# Reading the interface between a minibinder and a TetR regulator

The target is a TetR family transcriptional regulator from Sutterellaceae, and the binder is a helical miniprotein of 81 residues.

Target sequence: MPGSRNRDDFIAAAKSLFASRGVDGVTMRNIADALGLTQAALYYHFTSKDELYLAVLERTAEGTIANLKAAVKSHRKPVERLRALLTELCRALYEDQDRGRLLLRSLIDEDKERGKVLGEGVFGEGFRLFQSEAAKIWPELDSGEITLSLIASCSYAYTLSDMRLHLPGIAKETPSPVAYADHLIRVLKIGDAS

Starting binder sequence: SQAEIEENRMLAEMKAKQLQEGLRSGEMSREEAKKKLRMFLEGLYKDNPQYKEELIEEAEKMGEQLNMQDIVEEFKEFVNQ

Backbone model:
Amino acid sequence: MPGSRNRDDFIAAAKSLFASRGVDGVTMRNIADALGLTQAALYYHFTSKDELYLAVLERTAEGTIANLKAAVKSHRKPVERLRALLTELCRALYEDQDRGRLLLRSLIDEDKERGKVLGEGVFGEGFRLFQSEAAKIWPELDSGEITLSLIASCSYAYTLSDMRLHLPGIAKETPSPVAYADHLIRVLKIGDAS
Amino acid sequence: SQAEIEENRMLAEMKAKQLQEGLRSGEMSREEAKKKLRMFLEGLYKDNPQYKEELIEEAEKMGEQLNMQDIVEEFKEFVNQ
Repeated sequence: MPGSRNRDDFIAAAKSLFASRGVDGVTMRNIADALGLTQAALYYHFTSKDELYLAVLERTAEGTIANLKAAVKSHRKPVERLRALLTELCRALYEDQDRGRLLLRSLIDEDKERGKVLGEGVFGEGFRLFQSEAAKIWPELDSGEITLSLIASCSYAYTLSDMRLHLPGIAKETPSPVAYADHLIRVLKIGDAS
Repeated sequence: SQAEIEENRMLAEMKAKQLQEGLRSGEMSREEAKKKLRMFLEGLYKDNPQYKEELIEEAEKMGEQLNMQDIVEEFKEFVNQ
């Protein structure tokens, strides 16, 4: 029977609102109205807007993390595992603009409690997959900062606004996920040769 | 509006019942319930700042029902900053 208003339905439906307007840009009433629900139904499952927002972020990240883990298993060498991780992250962002917006919003979110929950949870889990490969590839460099740079690069590349159309010397179309992952690997190996 | 005020009352009543049932059943510790009450009150106020006084009244009812007057005082400080 359709019409079950369970937790997962609310998470899925709220995703686009949070991606487009940010957590501070919507109210629980706005979310309920957009979904054709009462506020009571929403509050029955979520204590606050922040709880719903974190649930949306977690749900969005869980699918990506599962795919990242699968992508790594096909490769033995750390460089190839990192390439696979970058390709999968870029693919996930390329295929779902709301995922990219949510990732960027979480990276610049100044709320301390949300930051702690995400860093200790799903974001940290995904981060560690990249960091462990970076540490093997560049044992004398800061693998955490390399990882943050790579995630930030992928996030920005696939969520750029129309500004991209006006940047000098850049193609109008965003590179394919494979092409962008190859680009990042190539840039890092050039720096490595110095 | 008066409809929004009444809706907020109903939300507070529902949440208080939910937390009380969680405490009585043992599914929720007192610390967990206090955290949820704090999150609920602050979130509800952030979405409805125009109803500050009505929300304080509801918070006081919830605090009395749940024996969580310390959270109510925290909430009053939160909304008056």

The site comprises target residues M28, R29, Q39, A40, Y43, Y44, K49 and E51 in helices, with V26, T27, T47 and S48 in loops. Every structure and binding effect described here is computed rather than measured. Each mutant carries a substitution in the binder and is compared with the working design, the best one up to that point.

## Polar contacts on the binder's first two helices

Q: Is the E7H mutant worse at binding the target than the starting design?

A: Yes, it is predicted to be far worse. Binder E7, in helix 1, forms a salt bridge with target R29 and a hydrogen bond to target Q39. With histidine there, the complex cannot be modelled reliably. Histidine lacks the negative charge that complements arginine, which may explain the loss.

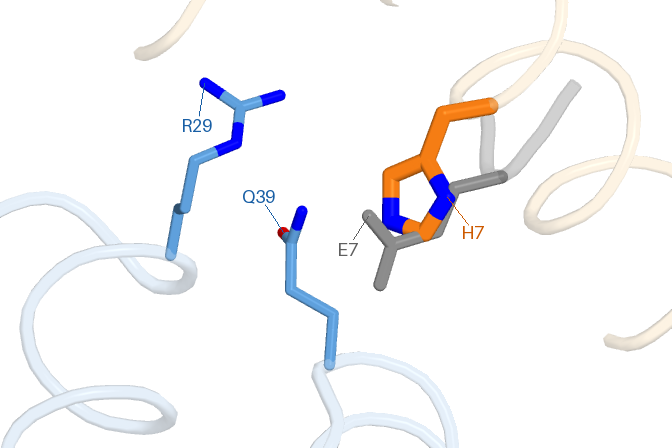
Close-up of E7H, with the old side chain in gray, the new one in orange, and target R29 and Q39 in blue. Each close-up shows one of several predicted models, with close polar atoms joined by dashes; the text follows the consensus of the predictions, so the two can differ.

Q: What is the predicted effect of K15L on complex formation?

A: Complex formation is predicted to be disfavoured. Binder K15, in helix 1, hydrogen-bonds to the backbone of target Y43. Leucine cannot, and rests against target T47, as binder K36 now does too. Binder Q18 also loses its hydrogen bond to the target Y44 backbone, and binder E4 leaves target R29. The new packing apparently cannot replace those interactions.

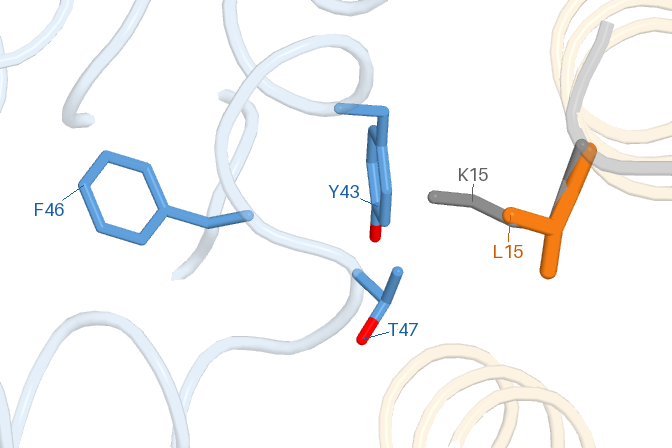
Close-up of K15L with target Y43, F46 and T47.

Q: In what direction, if any, would D47N move binding?

A: Sharply downward, by prediction. Binder D47, in helix 2, touches target T27, hydrogen-bonds to the target M28 backbone and forms a salt bridge with target K49. The mutant has no dependable placement on the target. Asparagine is similar in size but neutral, so the missing charge is the likely cause.

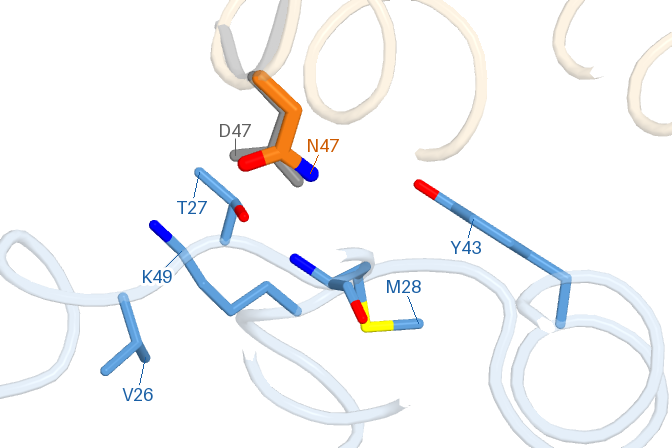
D47N overlaid on the earlier design's pose, with target T27, M28 and K49.

## Along helix 1

Q: Does M14E improve or worsen binding?

A: It worsens predicted binding. Binder M14 lies against target A40 and Y43, whereas glutamate finds no lasting partner. A carboxylate is costly to remove from water and probably suits this methyl group and aromatic ring poorly.

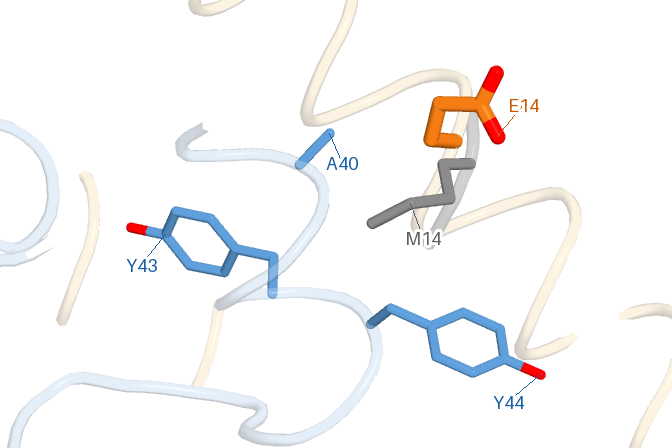
Close-up of M14E with target A40, Y43 and Y44.

Q: Is the E4K mutant a worse binder than the working design?

A: Yes, it is expected to be much worse. Binder E4 sits against target R29, and lysine puts a positive charge close to that arginine. Repulsion plausibly outweighs a new contact between binder M14 and target Y44.

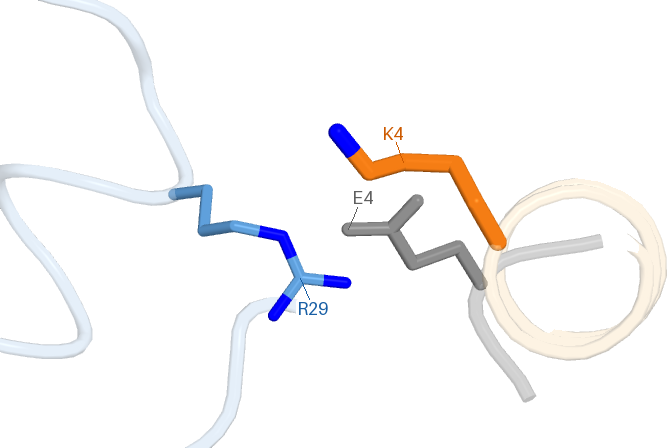
Close-up of E4K with target R29.

## Helix 2 beside target M28 and K49

Q: What outcome is predicted for complex formation with D47E?

A: Complex formation is predicted to be favoured, and this mutant becomes the working design. Binder E47 keeps the contact with target T27, the hydrogen bond to the target M28 backbone and the salt bridge with target K49. It also nestles against those last two residues, suggesting that an extra methylene improves the fit while preserving the charge. Elsewhere, binder M14 gains target Y44, and binder E4 parts from target R29.

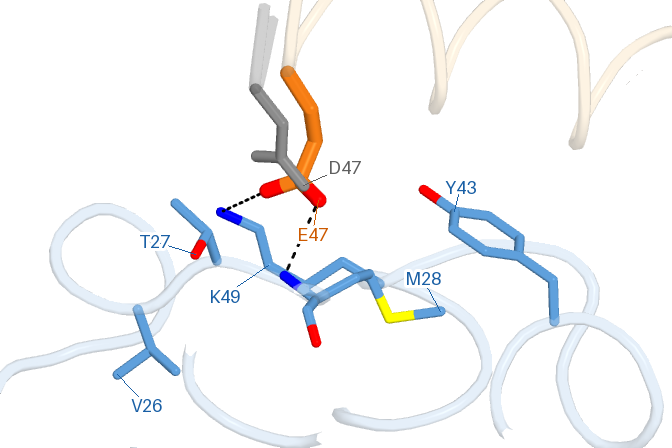
Close-up of D47E with target T27, M28 and K49.

## Binder positions outside the contact surface

Q: Which way, if at all, would Q20E shift binding?

A: Predicted binding stays about where it is. Neither glutamine nor glutamate at this helix 1 position makes a persistent contact with the target, so the added charge seems to have little to act on. The substitution is not kept.

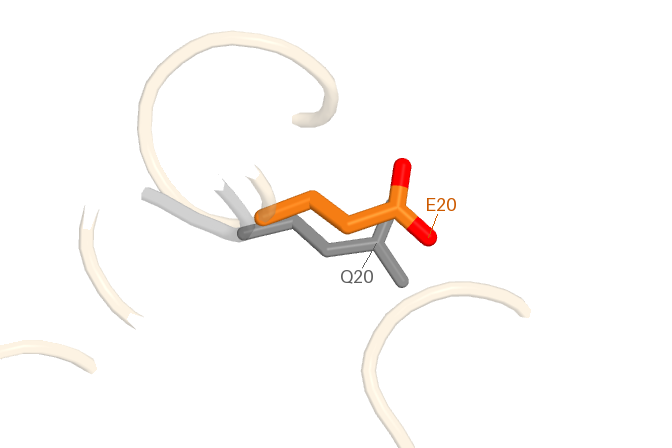
Close-up of Q20E, with no target residue near enough to draw.

Q: Can you tell me whether Q50E improves or worsens binding?

A: Neither; the prediction looks neutral. Binder position 50 lies in a loop and does not engage the target before or after the change. The working design keeps Q50.

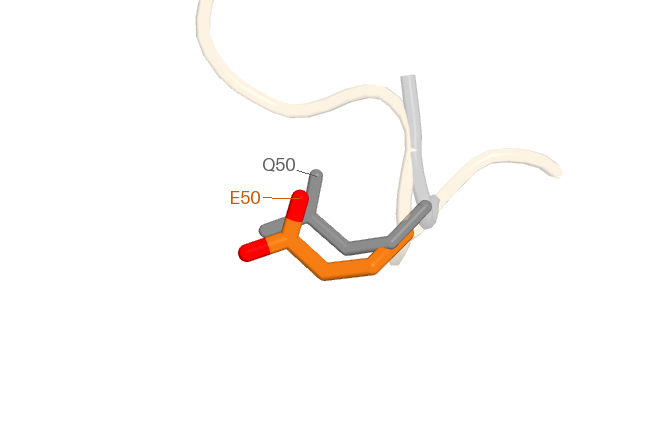
Close-up of Q50E, with no target residue within drawing range.

## Around target Y43 and Q39

Q: Does the F40I mutant bind the target less well than the working design?

A: Yes, far less well in the prediction. Binder F40, in helix 2, leans on target Y43, and with isoleucine no convincing bound arrangement emerges. The shorter, branched side chain is still hydrophobic, but probably cannot reproduce the reach and flat face of the ring.

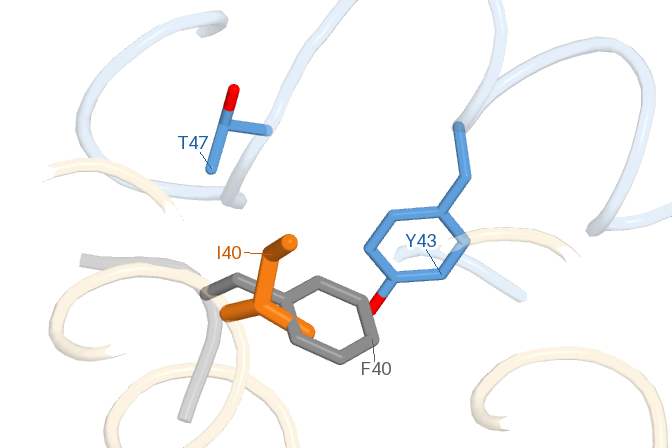
Close-up of F40I with target Y43 and T47.

Q: How is N8L predicted to affect complex formation?

A: It is predicted to leave complex formation essentially unaffected. Neither asparagine nor leucine at this helix 1 position holds a contact with the target. Binder L44 comes to touch target Y43, but without an evident benefit, and the working design retains N8.

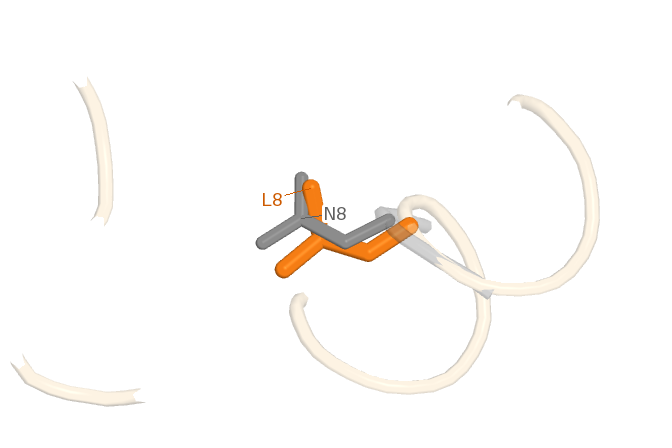
Close-up of N8L, with no target residue close enough to show.

Q: In what direction, if any, would E7Y move binding?

A: Predicted binding moves steeply downward. Binder E7 pairs with target R29 and both touches and hydrogen-bonds to target Q39, while tyrosine sustains none of this. The salt bridge between binder E47 and target K49 also disappears, suggesting that the bulky, neutral ring unsettles more than its own surroundings.

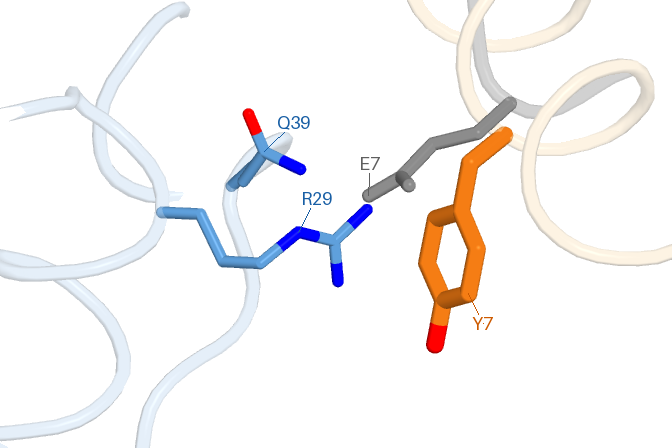
Close-up of E7Y with target R29 and Q39.

## The contact face of helix 2

Q: Does E47A strengthen or weaken binding?

A: It greatly weakens predicted binding. Binder E47 reaches target T27, M28 and K49, but alanine keeps hold of none of them. Together with the asparagine and aspartate results, this suggests that the position needs a negative charge and benefits from glutamate's length.

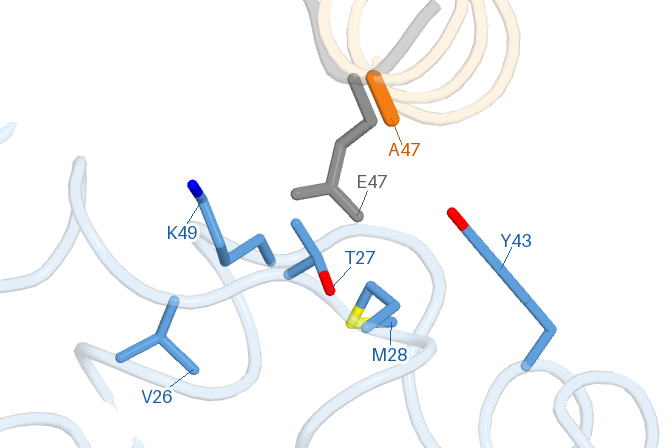
Close-up of E47A with target T27, M28 and K49.

Q: Is the F40Y mutant worse at binding than the working design?

A: Yes, it is computed to be far worse. Tyrosine at binder position 40 meets target Y43 just as phenylalanine does, so the contacts do not explain the drop. One possibility is that the added hydroxyl lacks room or a hydrogen-bonding partner.

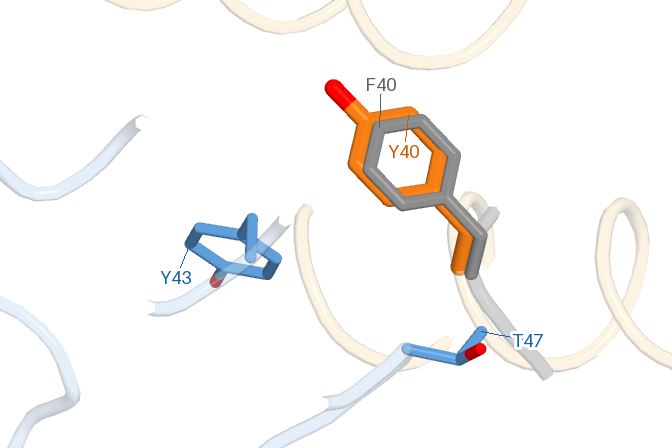
Close-up of F40Y with target Y43 and T47.

## The target surface from Q39 to Y44

Q: What is predicted for complex formation with M14E, now that the binder carries E47?

A: Complex formation is again predicted to be disfavoured. Binder M14 here spans target A40, Y43 and Y44, and glutamate gives up that whole patch. Binder K36 also loses its salt bridge with target E51. The matching result in both backgrounds points to a preference for a nonpolar side chain.

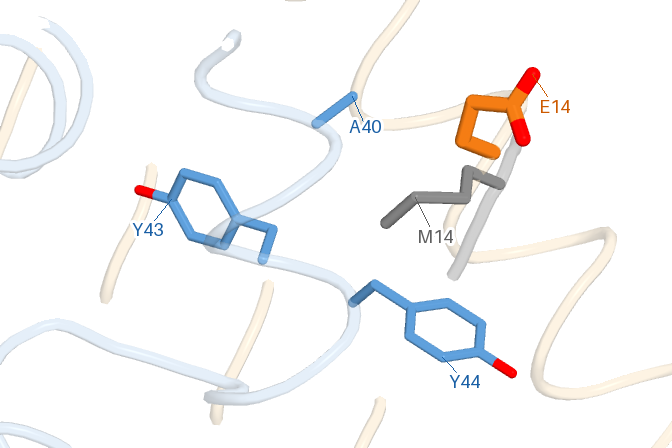
Close-up of M14E beside target A40, Y43 and Y44.

Q: Which way, if at all, would L11I move binding?

A: Upward, by prediction, so L11I joins D47E in the working design. In binder helix 1, leucine and isoleucine both fit against target Q39, A40 and Y43. Elsewhere, binder L44 gains target Y43, while binder M39 leaves target E51 and binder E47 leaves target T27. The different branching may seat the helices more comfortably, but the contacts do not settle the cause: the same L44 contact appears with N8L and brings no clear gain.

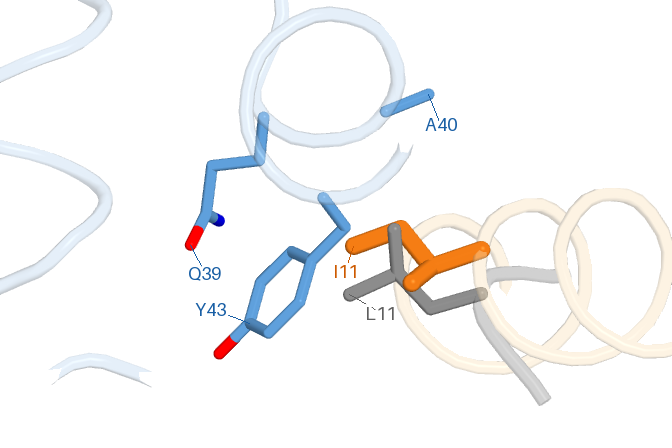
Close-up of L11I with target Q39, A40 and Y43.

Q: Can you tell me whether L44F improves or worsens binding?

A: Neither; modelled binding is about the same. Both leucine and phenylalanine at this helix 2 position lie against target Y43, although in the mutant binder E7 no longer presses as closely on target Q39. The larger ring seems tolerated without adding anything, and the working design keeps L44.

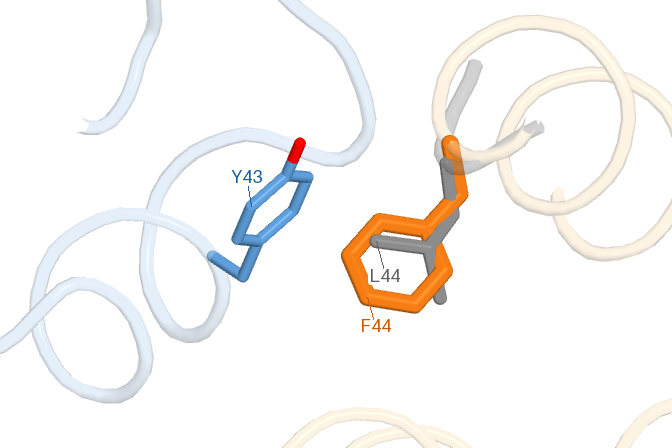
Close-up of L44F with target Y43.

Q: Is the E7F mutant a worse binder than the working design?

A: Yes, it is predicted to be much worse, and it is not kept. Phenylalanine settles against target Q39 and A40 but forfeits glutamate's salt bridge with target R29 and hydrogen bond to target Q39. Binder I11, M14 and L44 lose contact with target Q39, A40 and Y43, respectively, while binder M39 gains target E51 and binder F40 gains target T47. As with histidine and tyrosine, a ring appears unable to stand in for the carboxylate.

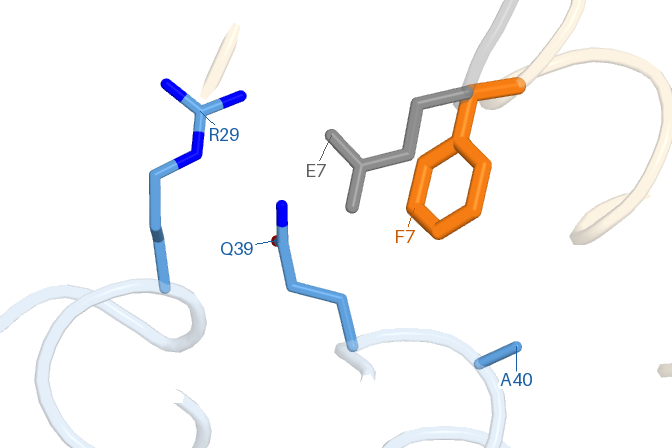
Close-up of E7F with target R29, Q39 and A40.

## The interface as a whole

The best design overall is L11I/D47E. It is predicted to bind far better than the starting design, and its interface is modelled with confidence.

Final binder sequence: SQAEIEENRMIAEMKAKQLQEGLRSGEMSREEAKKKLRMFLEGLYKENPQYKEELIEEAEKMGEQLNMQDIVEEFKEFVNQ

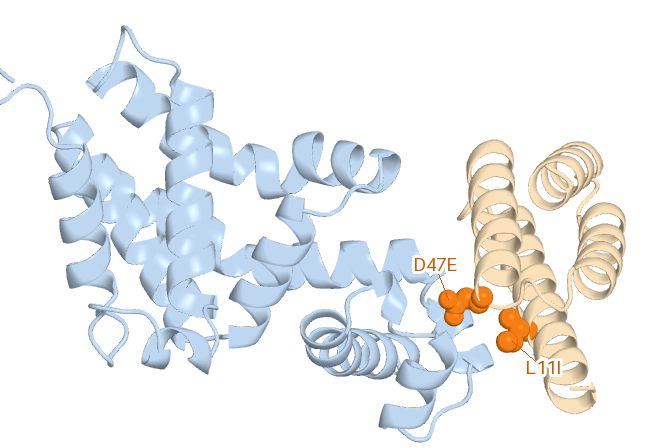
The whole final complex, with the target in pale blue, the binder in pale orange and the L11I/D47E side chains as orange spheres.

The predictions favour a binder with acidic anchors flanking a nonpolar centre. Binder E7 pairs with target R29 and hydrogen-bonds to target Q39, while binder E47 pairs with target K49 and hydrogen-bonds to the target M28 backbone. At binder position 47, glutamate is preferred to aspartate.

In the centre, binder I11, M14, F40 and L44 gather around target Y43. Among the side chains tried, the predictions prefer isoleucine at 11, methionine at 14 and phenylalanine at 40, and accept leucine or phenylalanine at 44. Binder K15 and Q18 add hydrogen bonds to the target backbone, and binder K36 pairs with target E51, though only K15 among these is tested directly. Binder positions 8, 20 and 50 tolerate the substitutions tried without benefiting.

The predictions argue against rings at binder position 7, neutral residues at 47, a positive charge at 4 beside target R29, glutamate at 14 and leucine at 15. They also warn against treating similar residues as interchangeable: at binder position 40, neither hydrophobic isoleucine nor aromatic tyrosine comes close to phenylalanine.